Researcher: How does a small helical protein grip a surface where oily and aromatic side chains lie among charged and polar ones? That is the problem posed by this site on a ferritin-like domain-containing protein from Mycobacterium florentinum.

The target sequence is: MHVLDRYRSIEGWNAEYLARWIDVTSDPGLRGGLRTILRREQAHAAELESRLSELGGAQDAKISDGQREQSFEFYGSPDVRDLDKLASLVNIFREPEKLLGFVHGAVAGDHDDEQTRELLRTIIDDEMATIKWVRTAYEQRADGQANDG

The starting minibinder, 66 residues long, is: MTKEEKAKRFEELADEAYDALEKGKDGIEEVEELVEEMEELADDIGDFHANFFLSLVIIALEFIKR

This is the structural model for those sequences.
């Protein structure tokens, strides 16, 4: 239950900085994709909250104000290029399929809590789609910058 | 360590965590030790993605232990 609470808090944080990025980007294709991702992250947080309540788990995990503010200053700044924001995301997730596939396999082996297993499976599939979209968005825009330069 | 150096160290530990997780139950203690250092780095970096990556490792660890 503690791991679900931690993940819930991170999904909420994701939604917060994405909303700020959406507000400042001037790129309509990026804004549309970010809105789709934001809706999914909000749904994930809500479903994790509901599952925690069903299991009798606490919802105590919080992201520090400093961490949140740092992300808002970067992703919510109109002075930071969309390409630089995308690069930040891609740099950490170079092999996301490996980790998400691993979590998927570990969760699939759980026979005791089918409802949590299916929830996490759905979230993991959505996260894979999100990471692939962000990587493609970065590559497309980075190619345009290199050709210009 | 600088923020950039901490991020690079985190990525190195992430690679080790992948290898340890492949061992399944045999890698549990190794993953637990890696998570301890990764948590400290993620707190210091303050980066969303380090914390997100770490939460996925912790979920995998929890379910392997079950």
């Amino acid at each position: 239950m503690h791991v679900l609470d931690r993940y819930r808090s991170i999904e909420g944080w994701n939604a917060e900085y994405l909303a700020r990025w959406i507000d400042v980007t001037s790129d309509p294709g990026l804004r549309g994709g970010l809105r789709t991702i934001l809706r999914r992250e909000q749904a994930h947080a809500a479903e994790l909250e509901s599952r925690l309540s069903e299991l009798g788990g606490a919802q105590d995990a919080k992201i520090s104000d400093g961490q949140r503010e740092q992300s808002f200053e970067f992703y919510g700044s109109p002075d930071v290029r969309d390409l630089d924001k995308l690069a930040s995301l891609v740099n950490i997730f170079r092999e996301p399929e490996k980790l998400l596939g691993f979590v998927h396999g570990a969760v699939a082996g759980d026979h005791d809590d089918e409802q949590t297993r299916e929830l996490l499976r759905t979230i993991i599939d959505d996260e894979m789609a999100t990471i692939k979209w962000v990587r493609t968005a970065y590559e497309q825009r980075a190619d345009g910058q290199a050709n210009d330069g | 360590m600088t923020k950039e150096e901490k991020a690079k160290r985190f990525e190195e530990l992430a690679d080790e965590a992948y290898d340890a997780l492949e061992k399944g139950k045999d890698g549990i203690e190794e993953v637990e030790e890696l998570v301890e250092e990764m948590e400290e780095l993620a707190d210091d970096i303050g980066d969303f993605h380090a914390n997100f990556f770490l939460s996925l490792v912790i979920i995998a660890l929890e379910f392997i232990k079950r």

Modeller: All the structures and binding effects we discuss come from computational prediction, not from experiment. The binder presents mainly its third helix, with help from its first. Each step is compared with the parent, the best design so far, which changes only when a variant beats it.

Researcher: Step one is G46D+H49R. The binder's loop residue Gly46 grazes target Trp13, Gln67 and Gln70, and His49, in helix three, rests on target Ile92. I'm tempted to drop this variant. Would I miss a better binder?

Modeller: Yes, keep it: predicted binding is far better, and it becomes the parent. Asp46 hydrogen bonds to Gln70 through both side chain and backbone, while Arg49 stays on Ile92. The pose shifts, and binder Phe48 gains a backbone bond to Gln70 too. This polar anchoring may explain the gain, though neither mutation is isolated.

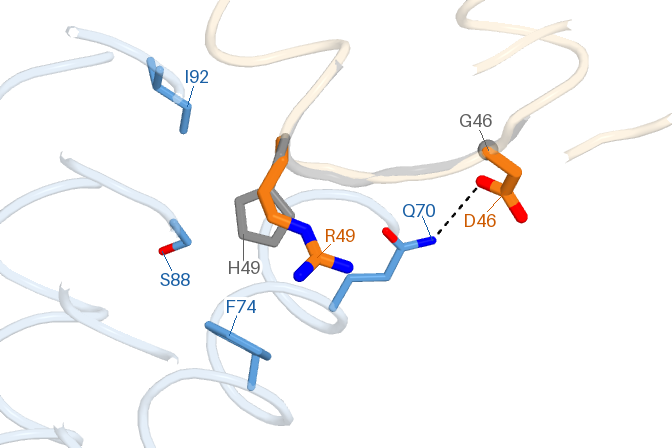
G46D+H49R near target Gln70 and Ile92, with the old binder laid onto the new pose, old side chains gray, new ones orange and target residues blue. Dashes in these pictures mark polar contacts in a single prediction; the text counts only contacts that most of the models share.

Researcher: Binder Leu21, in helix one, brushes target Phe102. In helix three, Arg49 touches target Ile92, and Glu62 lies on target Val3 and forms a salt bridge with Arg6. Does L21E+R49K+E62D hurt binding?

Modeller: Yes, predicted binding falls sharply, with no reliable docked arrangement. Glu21 brings charge toward an aromatic ring, and the shorter Asp62 might struggle to reach Arg6, but any of the three could be responsible.

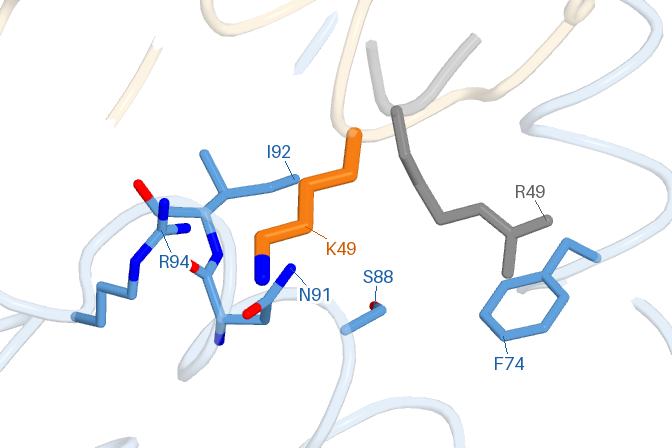
R49K near target Asn91, Ile92 and Arg94.

Researcher: L21E+I59S changes Leu21 again, along with binder Ile59, which sits against target Arg6, Tyr7 and Ile10. Which way does binding move?

Modeller: Steeply downward in the prediction, again without a dependable pose. Both mutations replace hydrocarbon with polar groups, which probably weakens the packing. L21E is common to both losses, making it suspect without proving its role.

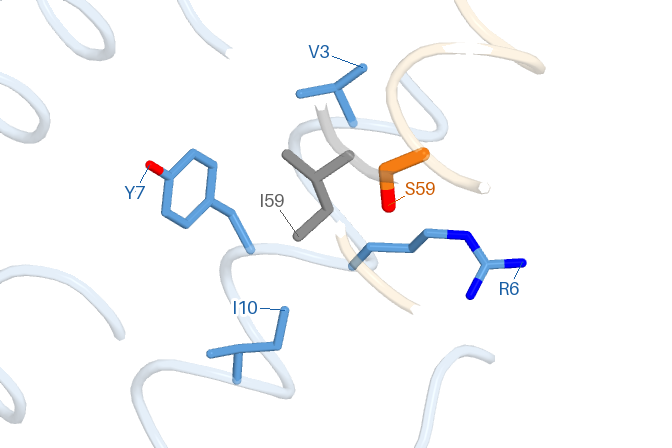
I59S near target Arg6, Tyr7 and Ile10.

Researcher: Next is F48Q+N51D. Binder Phe48 nestles among target Trp13, Gln67, Gln70, Ser71, Phe74 and Tyr75, while Asn51 just reaches Gln67. Would discarding this pair cost me a better binder?

Modeller: No, drop it; expected binding declines greatly, and no convincing complex forms. Glutamine is probably a poor substitute for a phenyl ring in that aromatic pocket, although the new charge at position 51 may contribute.

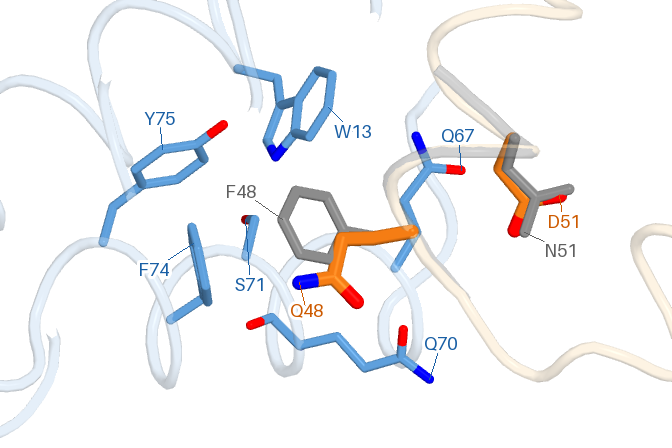
F48Q+N51D near target Trp13, Gln67, Phe74 and Tyr75.

Researcher: Along binder helix three, Arg49 meets target Ile92, Ser55 skims Ile10, and Ile58 leans on Arg6. Is R49W+S55Q+I58Y harmful?

Modeller: Yes, predicted binding is much worse, and the binder's placement is uncertain. All three side chains grow, so crowding is plausible, but there are no trustworthy contacts to show where.

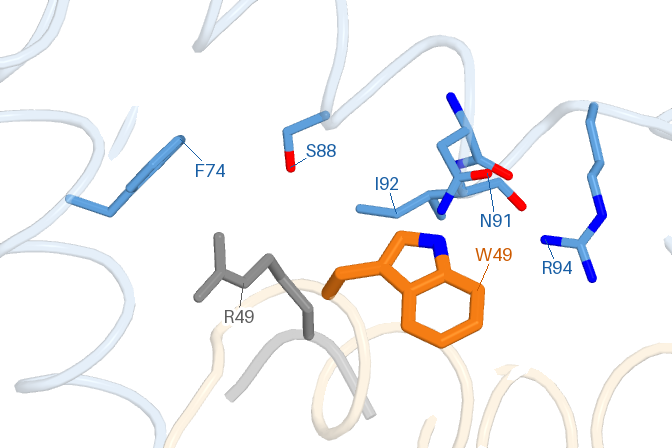
R49W near target Phe74, Ser88 and Ile92.

Researcher: Binder Ile59 covers target Arg6, Tyr7 and Ile10, and Phe63, near the helix's end, contacts target Val3, Tyr7, Val103, Val107 and Leu120. What direction does I59V+F63M take?

Modeller: Upward: computed binding improves, giving a new parent. Val59 keeps only Arg6, while Met63 touches Val3, Phe102 and Leu120. Binder Ala60 now reaches Phe102, and Glu11 gains a hydrogen bond with target Arg94. Smaller or more flexible hydrophobic side chains may let the helix settle better.

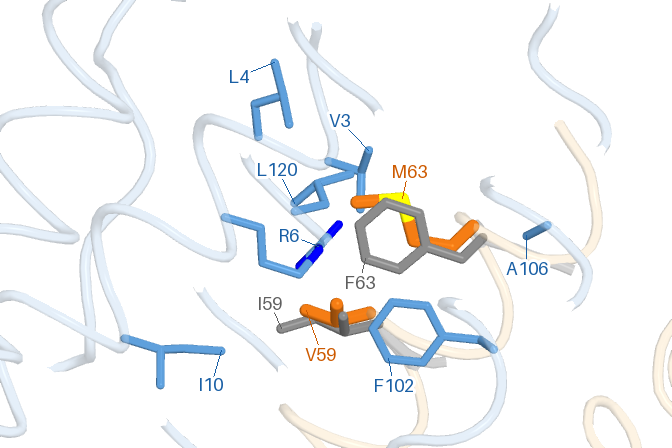
I59V+F63M near target Val3, Arg6, Phe102 and Leu120.

Researcher: A60R+E62L replaces binder Ala60, against target Phe102, and Glu62, which touches Val3 and pairs with Arg6. If I leave it out, do I miss an improvement?

Modeller: No, predicted binding on this parent is far weaker, with no credible pose. Losing a salt bridge while adding a long charged side chain could be the cause, but that is conjecture.

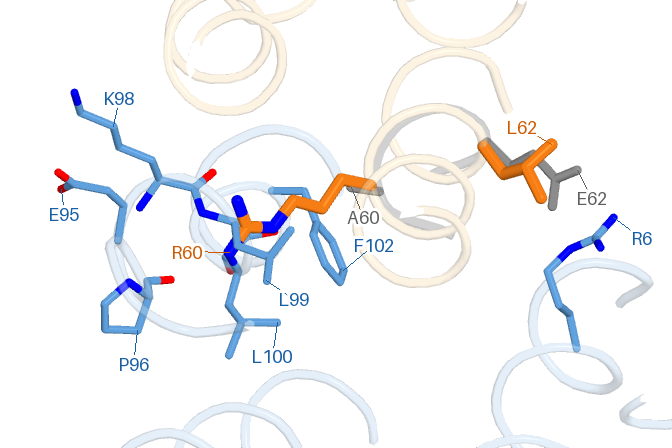
A60R+E62L near target Arg6, Leu99 and Phe102.

Researcher: Binder Phe48 fills its aromatic pocket, and Phe52, a turn along, contacts target Trp13, Tyr17, Ile92 and Phe93. Does F48Y+F52I damage binding?

Modeller: Yes, the modelled loss is large. Tyr48 retains most of the pocket but loses target Phe74, and Ile52 touches only Trp13. A branched side chain seems unable to span what a flat ring does, though the added hydroxyl on Tyr48 could also matter.

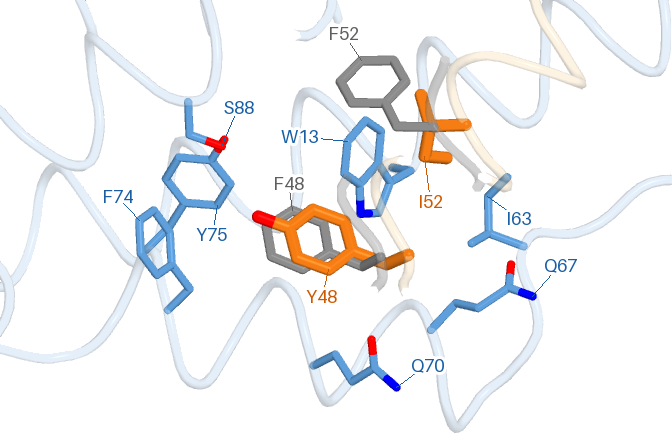
F48Y+F52I near target Trp13, Gln70, Phe74 and Tyr75.

Researcher: Binder Asp19, in helix one, forms a salt bridge with target Lys98, and Asp47, in the loop, lightly touches Gln70. Where does D19E+D47L send binding?

Modeller: Far downward, by prediction, with no well-defined complex. Glu19 keeps the charge but changes its reach. Asp47 may help cap the start of helix three, which a leucine side chain cannot do. Neither explanation is established.

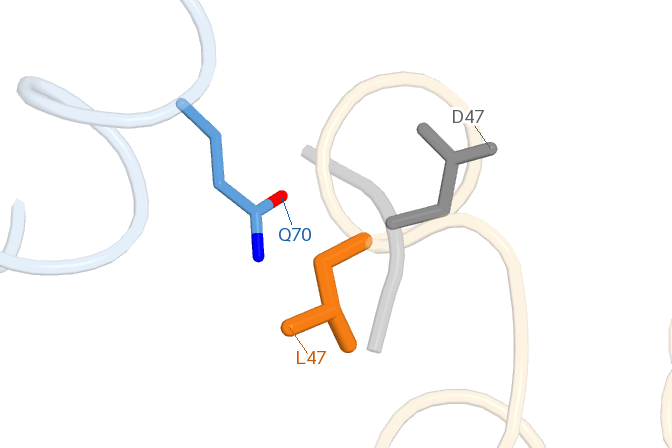
D47L near target Gln70.

Researcher: D19S+V59K alters that same Asp19 and binder Val59, which rests on target Arg6. Would setting it aside mean overlooking a better binder?

Modeller: No, drop it; expected binding is much poorer, and no pose is trustworthy. Serine cannot form the salt bridge to Lys98, and Lys59 would put positive charge beside Arg6. Either could be costly.

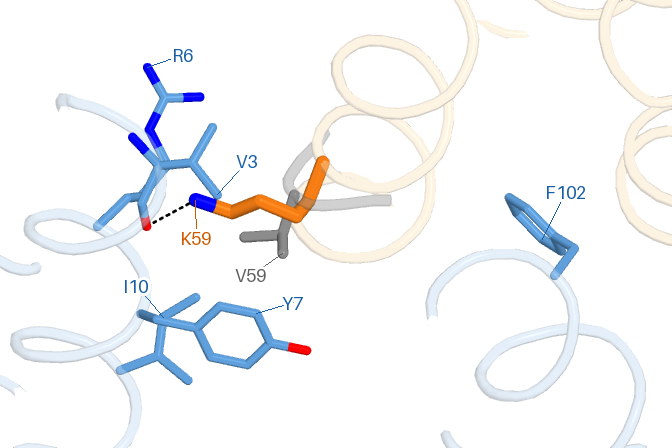
V59K near target Arg6, Tyr7 and Ile10.

Researcher: Binder Asp46 hydrogen bonds to target Gln70, and Ser55 barely meets target Arg6 and Ile10. Does D46Y+S55I weaken binding?

Modeller: Yes, severely, in the prediction. Tyr46 lies against target Gly66, Gln67 and Gln70 without the hydrogen bonds, and Ile55 contacts Arg6, Tyr7 and Ile10. The pose shifts, and the bridge from binder Asp19 to Lys98 disappears. The added packing apparently cannot repay the lost polar anchors.

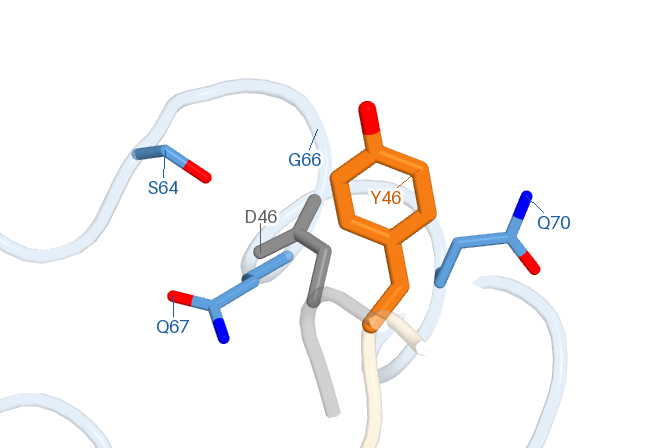
D46Y near target Gly66, Gln67 and Gln70.

Researcher: Binder Tyr18, in helix one, hydrogen bonds to the backbone of target Ile92 and lies across Arg94, Glu95, Lys98 and Leu99. Binder Ile64 touches target Phe102. Which direction for Y18Q+I64V?

Modeller: Downward: predicted binding deteriorates. Val64 still reaches Phe102, but Gln18 keeps only Lys98, and binder Glu11 loses its bond with Arg94. Reduced coverage at position 18 is the likelier cause.

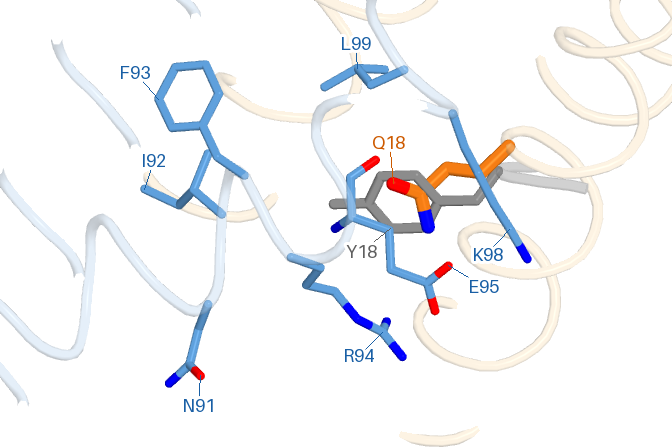
Y18Q near target Ile92, Glu95, Lys98 and Leu99.

Researcher: Y18L+D46N+F52H changes that tyrosine, the binder aspartate bonded to target Gln70, and the binder ring against target Trp13, Tyr17, Ile92 and Phe93. I'm inclined to drop it. Would I lose a better binder?

Modeller: Yes, keep it; it is predicted to bind better and becomes the parent. Leu18 covers Glu95, Lys98 and Leu99, and Asn46 preserves the Gln70 bonds. His52 keeps Trp13, Tyr17 and Ile92 while hydrogen bonding to target Asn14, and binder Asn51 bonds to Gln67. The credit cannot be divided, but neither tyrosine's hydroxyl nor aspartate's charge appears essential.

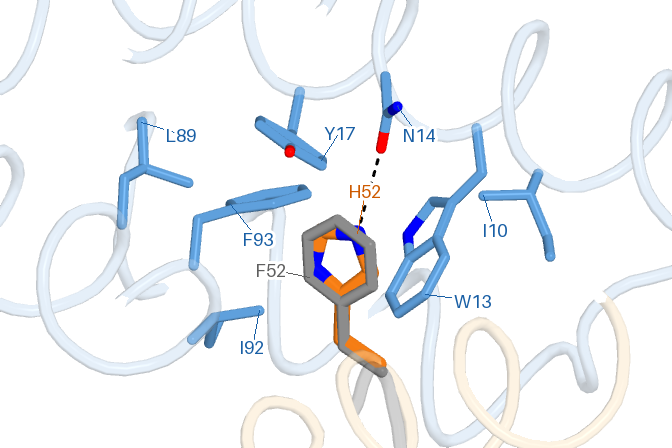
F52H near target Trp13, Asn14, Tyr17 and Ile92.

Researcher: Binder Phe53 contacts target Ile92, while Glu62 touches Val3 and bridges to Arg6. Does F53L+E62P hurt?

Modeller: Yes, computed binding declines. Leu53 meets target Leu99 instead, Pro62 keeps only Val3, and binder His52 loses its bond to Asn14. Proline removes the salt bridge and lacks the backbone hydrogen a helix uses, so it may distort this end, though F53L could share responsibility.

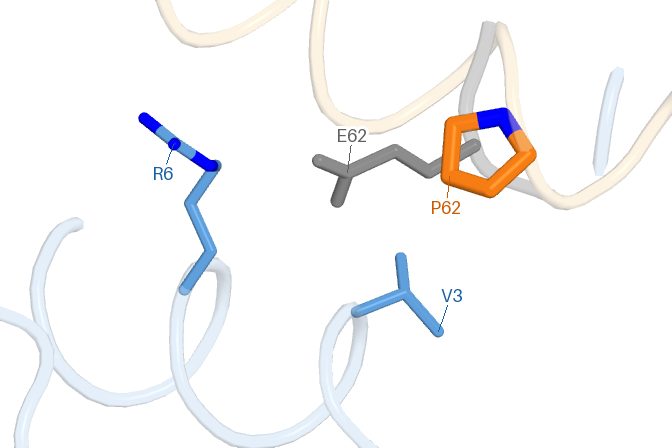
E62P near target Val3 and Arg6.

Researcher: Binder Ser55 now sits on target Ile10, and Ala60 on Phe102. Which way does S55Q+A60R move binding?

Modeller: Neither way appreciably, in the prediction, so the parent stays. Gln55 hydrogen bonds to Arg6, and Arg60 to the backbone of target Leu99 and Leu100. Binder Asn51 and His52 lose their bonds to Gln67 and Asn14, so gains and losses may cancel.

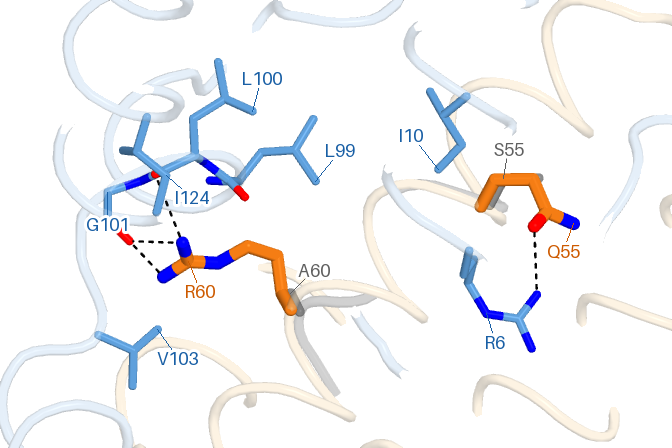
S55Q+A60R near target Arg6, Ile10, Leu99 and Leu100.

Researcher: A60R+E62L returns on this parent, where Ala60 again touches target Phe102 and Glu62 contacts Val3 and Arg6. Would dropping it forfeit a better binder?

Modeller: No, it is expected to bind about the same, and the parent stands. Arg60 lies along target Leu99, Phe102 and Val103 and bonds to the Gly101 backbone. Leu62 keeps only Val3, and the Asn51 and His52 bonds again vanish. This pair was very damaging earlier, so its effect appears to depend on the rest of the binder.

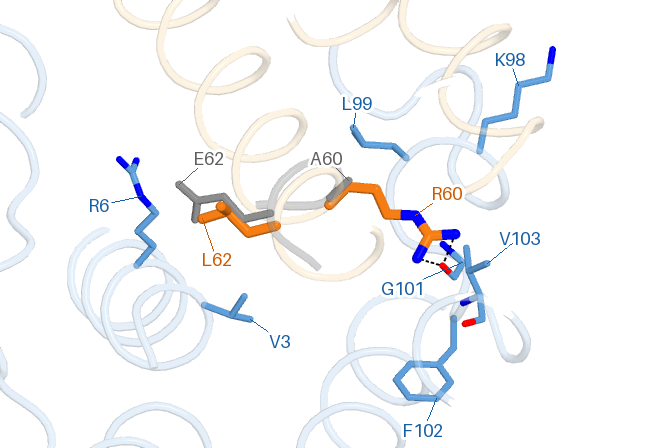
A60R+E62L near target Val3, Arg6, Gly101 and Phe102.

Researcher: Which design is best overall?

Modeller: The parent from step thirteen, Y18L+G46N+H49R+F52H+I59V+F63M relative to the start. Its predicted binding is far better than the original's, with a confidently modelled interface.

Its sequence is: MTKEEKAKRFEELADEALDALEKGKDGIEEVEELVEEMEELADDINDFRANHFLSLVIVALEMIKR

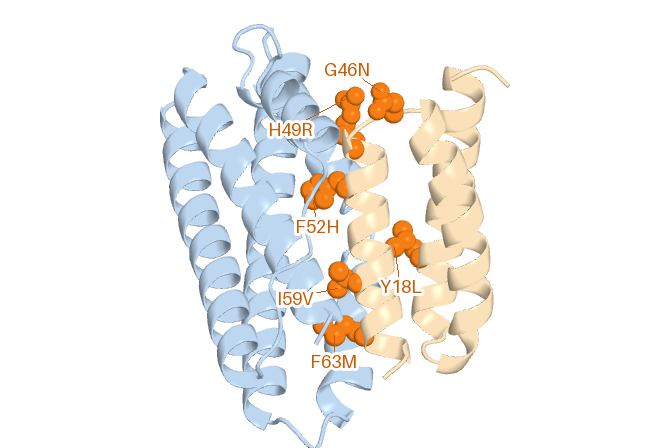
The whole final complex, with the target pale blue, the binder pale orange and side chains that differ from the start as orange spheres.

Researcher: What does this target want from a binder?

Modeller: The predictions favor phenylalanine at binder position 48 in the aromatic pocket, a flat ring at 52 against target Trp13 and Tyr17, and aspartate or asparagine at 46 bonding to target Gln70. They favor hydrophobic coverage from binder Leu18 over target Leu99, Val59 by Arg6 and Tyr7, and Met63 by Val3, Phe102 and Leu120. Binder Arg49 and Phe53 cover target Ile92. Acidic binder residues 11, 15, 19 and 62 pair with target Arg94, Lys98 and Arg6, though the last bridge is dispensable in one setting.

They disfavor polar or charged replacements at binder positions 21 and 59, replacing Asp19 or Phe48, a bulky ring at 46, and proline in helix three. Since the mutations come in groups, each of these preferences remains an inference.